A tryptophan standing exposed in a loop is the most distinctive feature of this site. A phenylalanine, an alanine and an aspartate follow it in the chain, so one short stretch offers a binder broad nonpolar surface with negative charge beside it. The target is a START-like domain-containing protein from Flavobacteriales, and the binder is a nanobody. Everything reported here, structures and changes in binding alike, was computed, not measured.

Target sequence: MADKQKIELEFSVKSSVRILYQCLSTSTGLSEWFADDVTIKNDQARFEWDGSVEEAKILGKKQDLFIKYQMLEDEGTDYYFEFAIRIDPLTGDVGLFVTDFAEEDEVDEQSRLWESQINELRHILGG

Starting nanobody sequence: DVQLVESGGGLVQPGGSLRLSCAASESIASFNNLAWYRQGPGEQRELVAVIFKSGTTDYADSVKGRFTISRDNAKNMVYLLMSNLRPEDTAVYYCNRLRGRPWGQGTQVTVSS

Residues are numbered sequentially along each chain, not by an antibody scheme. The exposed tryptophan is the target's Trp33. Nearby lie the target's acidic Asp36, Asp50 and Glu54, while its helices contribute Glu32, Leu113, Gln117, Glu120 and Ile124. In the starting model, the binder's first loop (CDR1) lay against Trp33 and Asp50, its second (CDR2) met the helices around Glu120, and its third (CDR3) placed Arg97 among the acids and Leu98 and Arg99 on the helix of Leu113 and Gln117. Each round below tested one or two substitutions against the parent sequence, the best design so far.

The first round tested T56Q in CDR2, and the mutant's predicted target binding was diminished. Thr56 had made a hydrogen bond to the target's Glu120. Gln56 lost it and lay against His123 instead, while the binder's Asn32 also lost its side-chain bond to the backbone of Trp33. The longer side chain probably suited the spot beside Glu120 less well. The parent sequence stayed as it was.

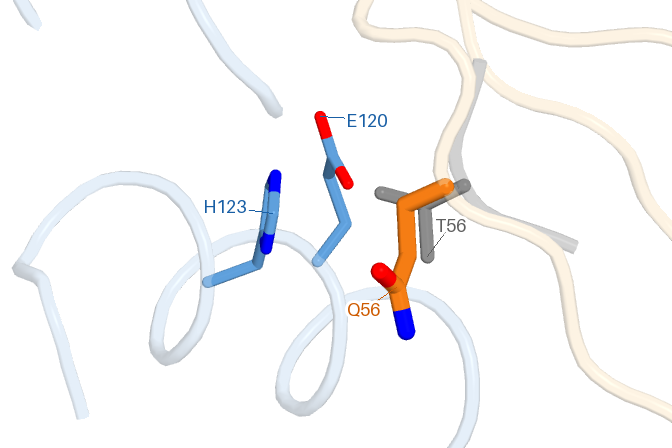
Close-up of T56Q, with the old side chain gray, the new one orange and the target's Glu120 and His123 blue. Throughout, dashed lines are the polar contacts of just the one model drawn; the text goes by what most predictions agree on, which may be fewer bonds.

The next variant was N32L + S54R, and its predicted affinity for the target was far lower than the parent sequence's. Asn32, in CDR1, had touched the target's Trp33 and Ala35 and bonded to the backbone of Trp33 through its side chain and to Asp36 through its own backbone. Ser54, in CDR2, had bonded to Glu120. The model found no reliable placement for the double mutant, so the contacts cannot say which substitution did the harm. Neither was kept.

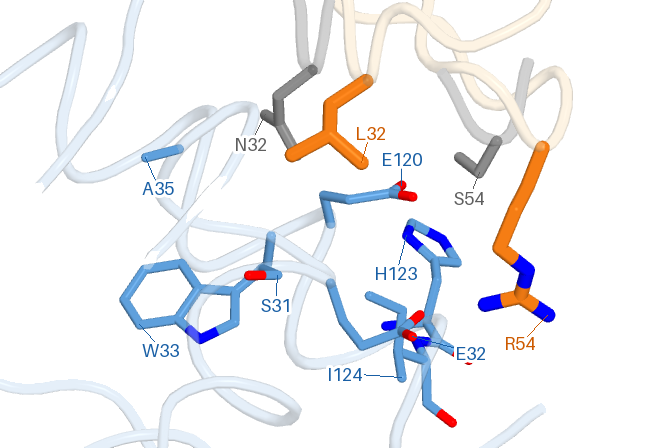
Close-up of N32L + S54R, with the target's Ser31, Glu32, Trp33, Ala35, Glu120, His123 and Ile124.

S54R returned in the following round, now as S54R + T56S, and the pair was annotated as probably a better binder by prediction. Arg54 formed a salt bridge with the target's Glu32 and rested against Ile124, while Ser56 kept the hydrogen bond to Glu120 that Thr56 had made. Elsewhere, the binder's Tyr37 gained contact with Leu113, though Asn32 lost its side-chain bond to Trp33's backbone and Phe52 its contact with Gln117. The new positive charge beside an acidic residue probably helped, but the pair was not separated. Both substitutions entered the parent sequence.

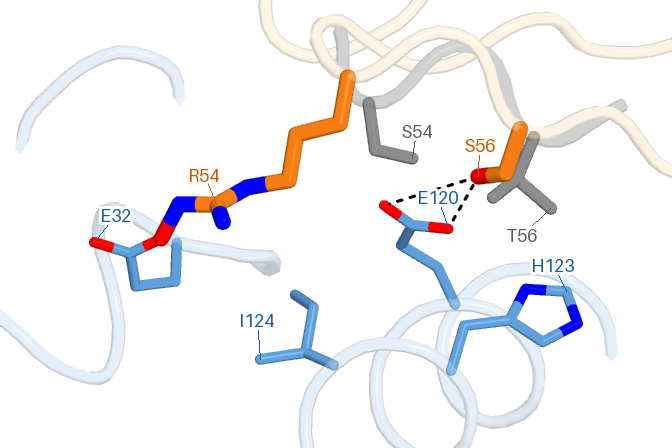
Close-up of S54R + T56S, with the target's Glu32, Glu120, His123 and Ile124.

R97P came next, in CDR3, and its effect on predicted affinity was detrimental. Arg97 had lain against the target's Trp49 and Asp50 and formed salt bridges with Asp50 and Glu54. Pro97 kept only the contact with Asp50. New contacts from Leu98 and Arg99 did not make up the difference, and Asp58 lost a salt bridge with the target's Arg112. The likely reason is that proline has no charge to offer the two acids. Arg97 was retained.

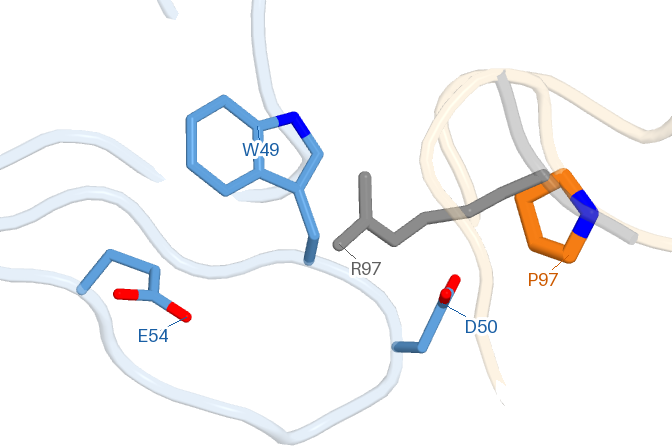
Close-up of R97P, with the target's Trp49, Asp50 and Glu54.

With F52M + R54G, both in CDR2, the mutant's predicted target binding was greatly diminished. Phe52 had rested on the target's Glu120, and Arg54 had paired with Glu32 and covered Ile124. No trustworthy arrangement emerged for the variant. Glycine has no side chain with which to replace arginine's contacts, which may be part of the reason, but the loss of Phe52 could matter as much. The parent sequence was unchanged.

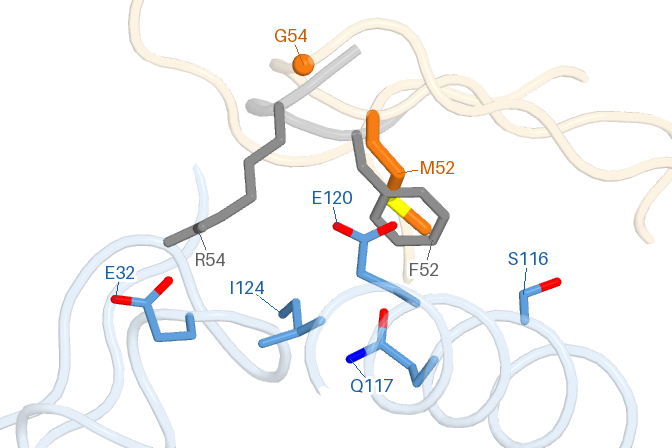
Close-up of F52M + R54G, with the target's Glu32, Ser116, Gln117, Glu120 and Ile124.

The next variant, V50T, had a lower predicted target affinity than the parent sequence. Val50, at the start of CDR2, had only grazed the target's Ser116, whereas Thr50 formed a hydrogen bond with it. The binder's Ser56 also gained contact with His123, and Asp58 gained contact with Ser116 and a hydrogen bond to Asn119. These contacts do not explain the result; on paper the interface looked richer. Val50 stayed.

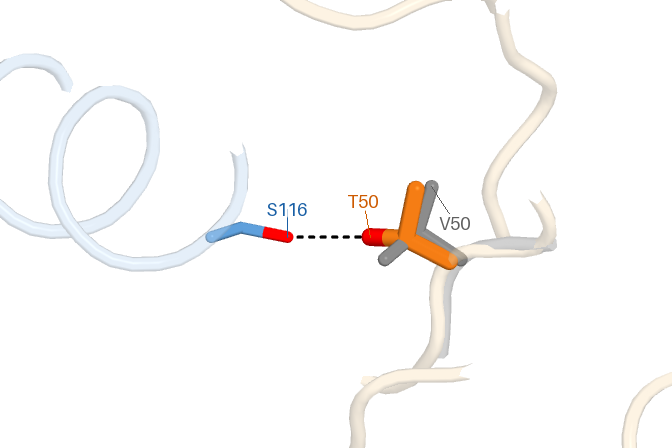
Close-up of V50T, with the target's Ser116.

F52L + S56N followed, annotated as probably a much worse binder by prediction. In the parent sequence, Phe52 lay against the target's Glu120 and Ser56 bonded to the same residue. The model again gave no dependable pose. Leucine is smaller than phenylalanine and not aromatic, which may have weakened this patch, although S56N could equally be to blame. Neither substitution was carried forward.

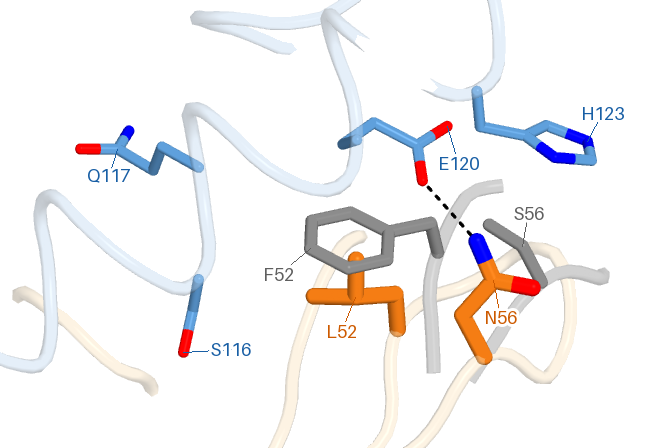
Close-up of F52L + S56N, with the target's Ser116, Gln117, Glu120 and His123.

The effect of N32V + L98I on predicted affinity was beneficial. Val32 kept Asn32's contacts with the target's Trp33 and Ala35, and its backbone still bonded to Asp36. In CDR3, Ile98 touched Leu113 as well as Gln117, where Leu98 had touched only Gln117, and the neighboring Arg99 gained a hydrogen bond to Gln110. A compact nonpolar side chain probably suits the surface of Trp33 and Ala35, though the two substitutions were not tested apart. Both joined the parent sequence.

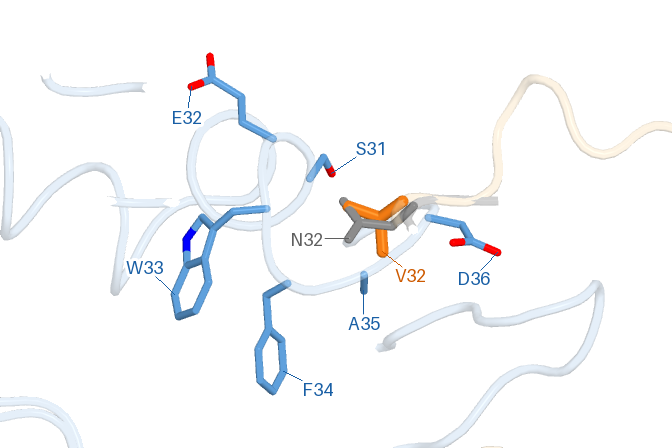
Close-up of N32V, with the target's Ser31, Glu32, Trp33, Phe34, Ala35 and Asp36.

The same two positions changed again in V32L + I98L, and the mutant's predicted target binding was greatly diminished. The contacts at stake were those of Val32 with the target's Trp33, Ala35 and Asp36, and those of Ile98 with Leu113 and Gln117. The model could not place the variant with confidence. Because earlier parent sequences had carried Leu98, suspicion falls more on Leu32, perhaps because it is bulkier than valine. The parent sequence was kept.

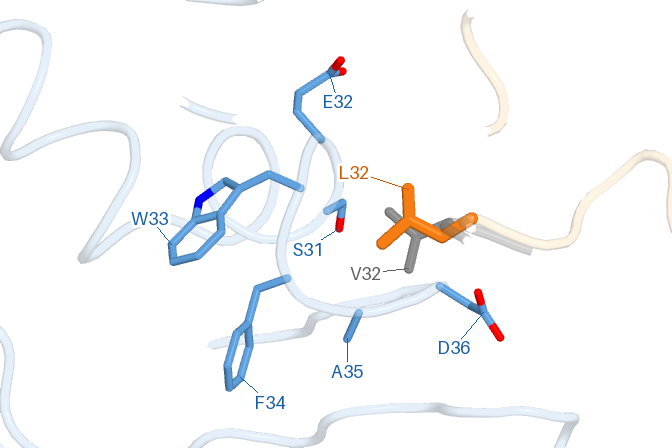
Close-up of V32L, with the target's Ser31, Glu32, Trp33, Phe34, Ala35 and Asp36.

For S30D + Y59Q, predicted target affinity was far lower than that of the parent sequence. Locally little changed: residue 30, in CDR1, still only brushed the target's Asp36, and residue 59, in CDR2, kept its backbone hydrogen bond to Arg112. In CDR3, Arg97 exchanged its salt bridge with Glu54 for one with Asp36, and Arg99 lost its bond to Gln110 and its contact with Leu113 while gaining Phe34 and Trp49. Placing a negative Asp30 near the negative Asp36 may have been unfavorable, but Y59Q was not ruled out. Both were dropped.

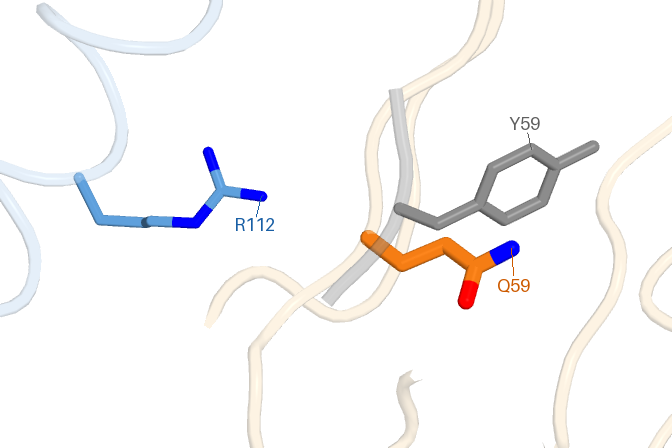
Close-up of Y59Q, with the target's Arg112.

R97H + I98L was the next pair, annotated as probably a much worse binder by prediction. His97 stayed against the target's Trp49 and Asp50 and made hydrogen bonds to Asp36 and to the backbone of Asp50, but the salt bridges with Asp50 and Glu54 were gone. Leu98 touched the same residues as Ile98. Histidine usually carries much less positive charge than arginine, a likely reason for the loss. Arg97 and Ile98 remained.

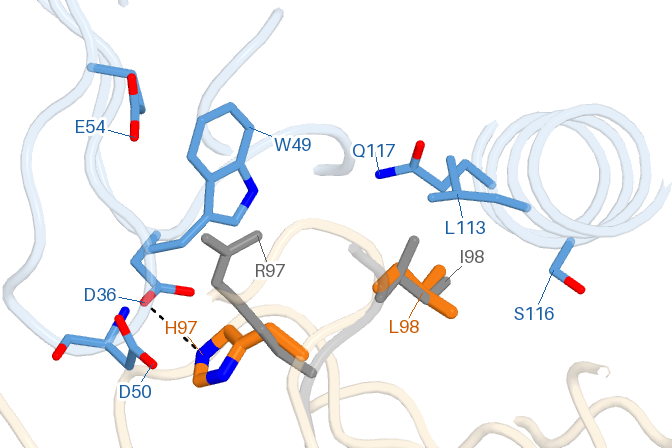
Close-up of R97H + I98L, with the target's Asp36, Trp49, Asp50, Glu54, Leu113, Ser116 and Gln117.

The effect of F31N + R97N on predicted affinity was detrimental. Phe31, in CDR1, had covered the target's Asp50, while Asn31 made only marginal contact with Asp36. Asn97 bonded to the backbone of Trp49 but formed no salt bridge. The whole binder shifted, and Val32 lost its contacts with Trp33 and Ala35. Asparagine's lack of charge at position 97 probably contributed, but F31N may have too. The parent sequence stood.

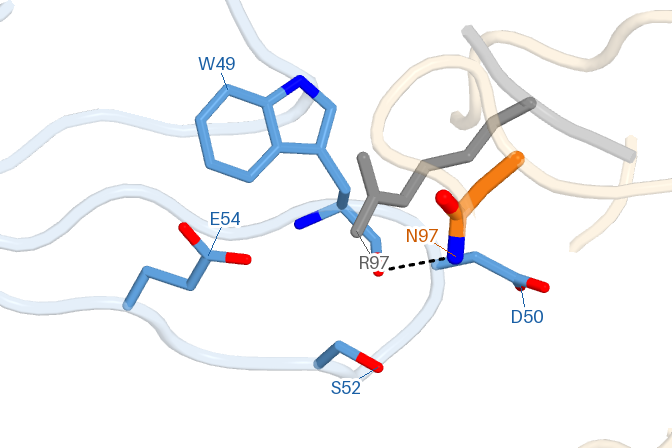
Close-up of R97N, with the target's Trp49, Asp50, Ser52 and Glu54.

R54S, tested alone, restored the starting residue in CDR2, and the mutant's predicted target binding was greatly diminished. In this parent model Arg54 lay against the target's Ile124, without the salt bridge to Glu32 seen earlier. Ser54 bonded to Glu120 instead, and Arg99 lost its bond to Gln110. Serine is probably too short to replace arginine's coverage of the helix. Arg54 was kept.

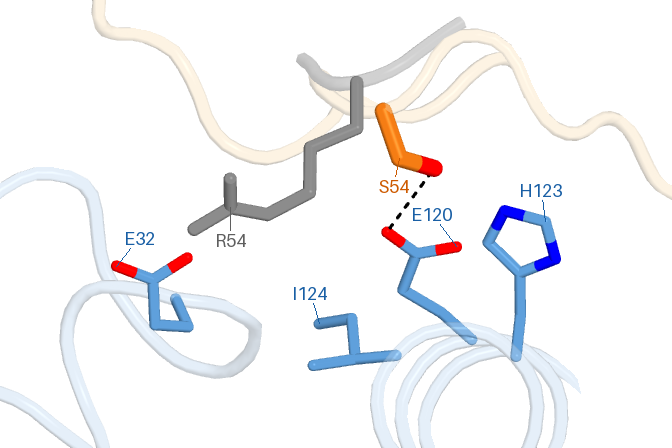
Close-up of R54S, with the target's Glu32, Glu120, His123 and Ile124.

The variant S30H + R99S had a lower predicted target affinity than the parent sequence. His30 gained contact with the target's Asp36. In CDR3, however, Arg99 had bonded to Gln110 and Gln117 and lain against Leu113 and Trp114, and Ser99 kept only faint contact with Gln110 and Leu113. Serine's small size probably explains those losses, though S30H was not tested separately. Neither substitution was retained.

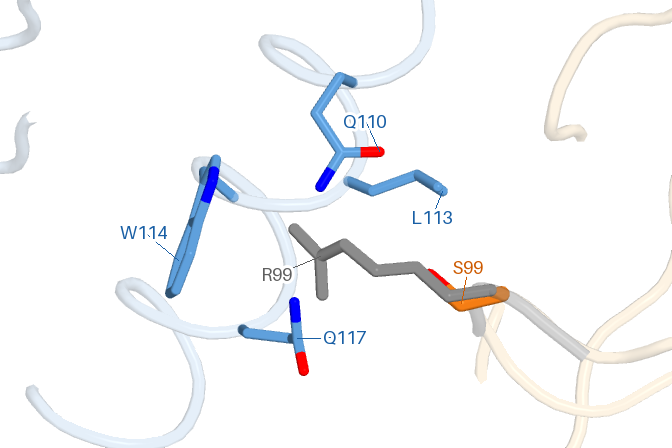
Close-up of R99S, with the target's Gln110, Leu113, Trp114 and Gln117.

R97H + R99V changed both CDR3 arginines, and was annotated as probably a much worse binder by prediction. Arg97 had supplied the salt bridges to the target's Asp50 and Glu54, and Arg99 the bonds to Gln110 and Gln117. No credible pose resulted. Valine's side chain cannot form hydrogen bonds, and histidine is a weaker source of charge, so either change may have contributed. Both arginines stayed.

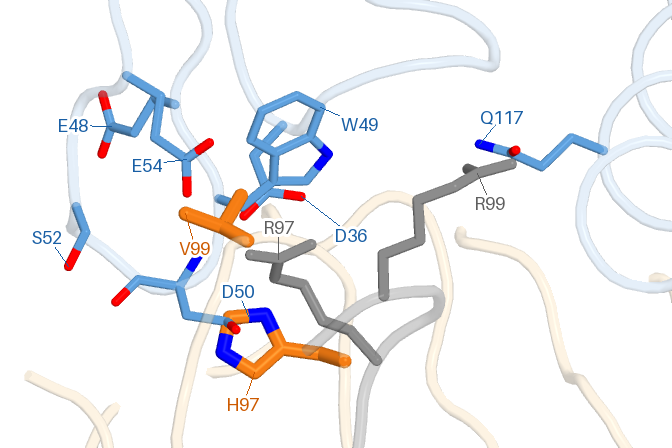
Close-up of R99V + R97H, laid onto the earlier design's pose, with the target's Asp36, Glu48, Trp49, Asp50, Ser52, Glu54 and Gln117.

K53R was tested alone in CDR2, and its effect on predicted affinity was beneficial. Lys53 had made only slight contact with the target's Ser31, whereas the side chain of Arg53 formed hydrogen bonds to the backbone of both Ser31 and Asp36. Arginine can form more hydrogen bonds than lysine, which probably explains the gain. Arg53 entered the parent sequence.

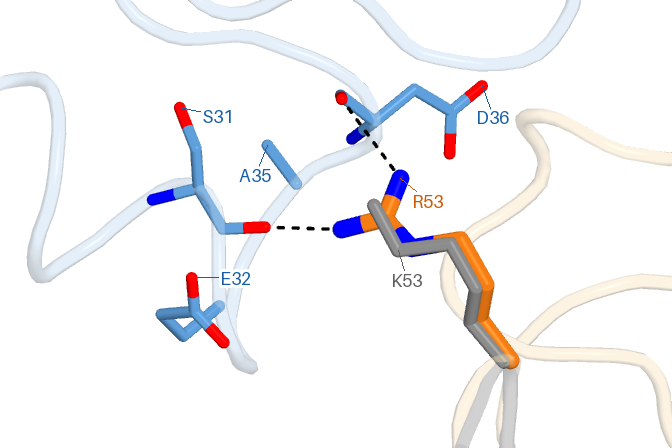
Close-up of K53R, with the target's Ser31, Glu32, Ala35 and Asp36.

With D58T + I98N, the mutant's predicted target binding was diminished. Asp58, in CDR2, had formed a salt bridge with the target's Arg112 and a hydrogen bond with Ser116; Thr58 kept only the latter. Asn98 still touched Leu113 and bonded to Gln117, but Arg99 lost its contacts with Gln110 and Leu113. The uncharged threonine's inability to pair with Arg112 is a likely factor, with I98N a possible second. The parent sequence was unchanged.

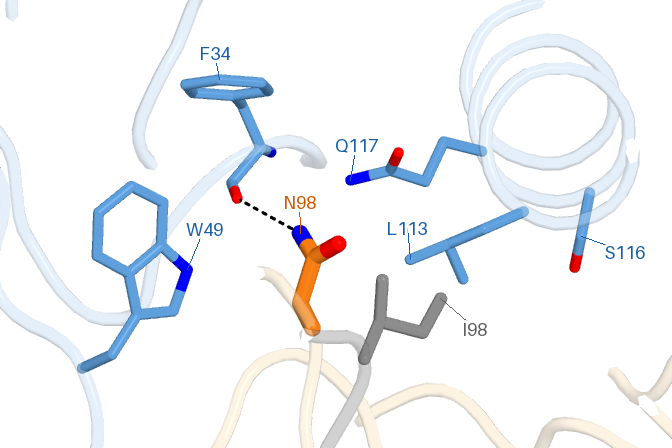
Close-up of I98N, with the target's Phe34, Trp49, Leu113, Ser116 and Gln117.

The next variant was R97K, and its predicted target affinity was far lower than the parent sequence's. Lys97 preserved every local contact: it lay against the target's Trp49 and Asp50 and kept the salt bridge with Asp50. The losses came at Arg99, which gave up its bond to Gln110 and its contact with Leu113. The local contacts do not explain so large a drop. Arg97 was retained.

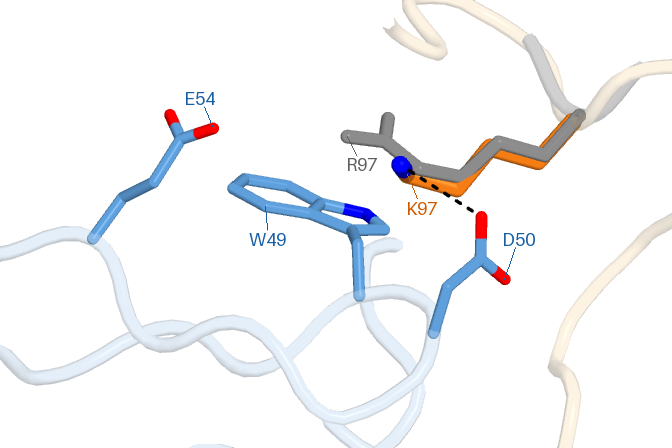
Close-up of R97K, with the target's Trp49, Asp50 and Glu54.

V32F + R97N was then annotated as probably a much worse binder by prediction. Val32 had rested on the target's Trp33 and Ala35, and Arg97 had paired with Asp50. The model reached no confident arrangement. Phenylalanine is much bulkier than valine, and asparagine is uncharged; either could be responsible. The parent sequence was kept.

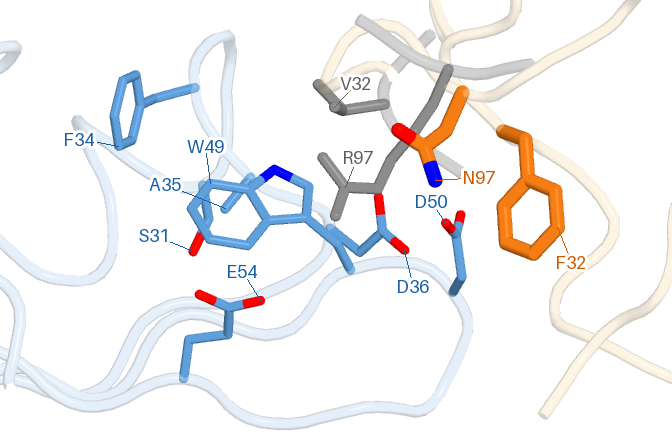
Close-up of V32F + R97N, laid onto the earlier design's pose, with the target's Ser31, Phe34, Ala35, Asp36, Trp49, Asp50 and Glu54.

The overall best design therefore carried N32V + K53R + S54R + T56S + L98I, and was predicted to bind far better than the starting nanobody.

Best design sequence: DVQLVESGGGLVQPGGSLRLSCAASESIASFVNLAWYRQGPGEQRELVAVIFRRGSTDYADSVKGRFTISRDNAKNMVYLLMSNLRPEDTAVYYCNRIRGRPWGQGTQVTVSS

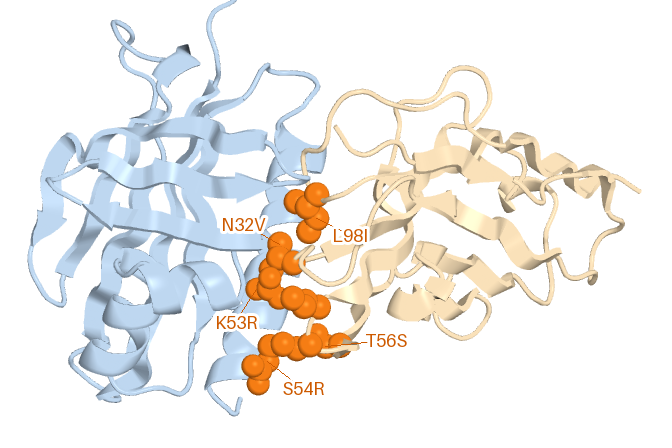
The whole final complex, with the target pale blue, the binder pale orange and the side chains that differ from the start shown as orange spheres.

Taken together, the predictions favor a binder that answers this target's acids with arginine and its nonpolar patches with compact or aromatic side chains. Position 97 calls for arginine beside the target's Asp50: proline and lysine each did worse alone, and histidine and asparagine did worse in pairs. Because lysine kept the salt bridge and still fell far behind, positive charge alone does not seem to be enough. Arginine is also favored at position 54, near Glu32 and Ile124, and at position 53, where it reaches the backbone of Ser31 and Asp36; both preferences rest on single substitutions.

Position 32, facing Trp33 and Ala35, appears to want valine. Leucine and phenylalanine there fared far worse, though always alongside another change. Position 56 favors a small hydroxyl side chain that can bond to Glu120, and glutamine is best avoided. Position 50 favors valine over threonine, for reasons the contacts do not show.

The remaining lessons are more tentative, since they come only from paired substitutions. They support keeping Phe31 and Phe52, Asp58 opposite Arg112, Arg99 along the helix of Gln110 and Gln117, and a nonpolar isoleucine or leucine at position 98. They also caution against adding negative charge at position 30, close to Asp36.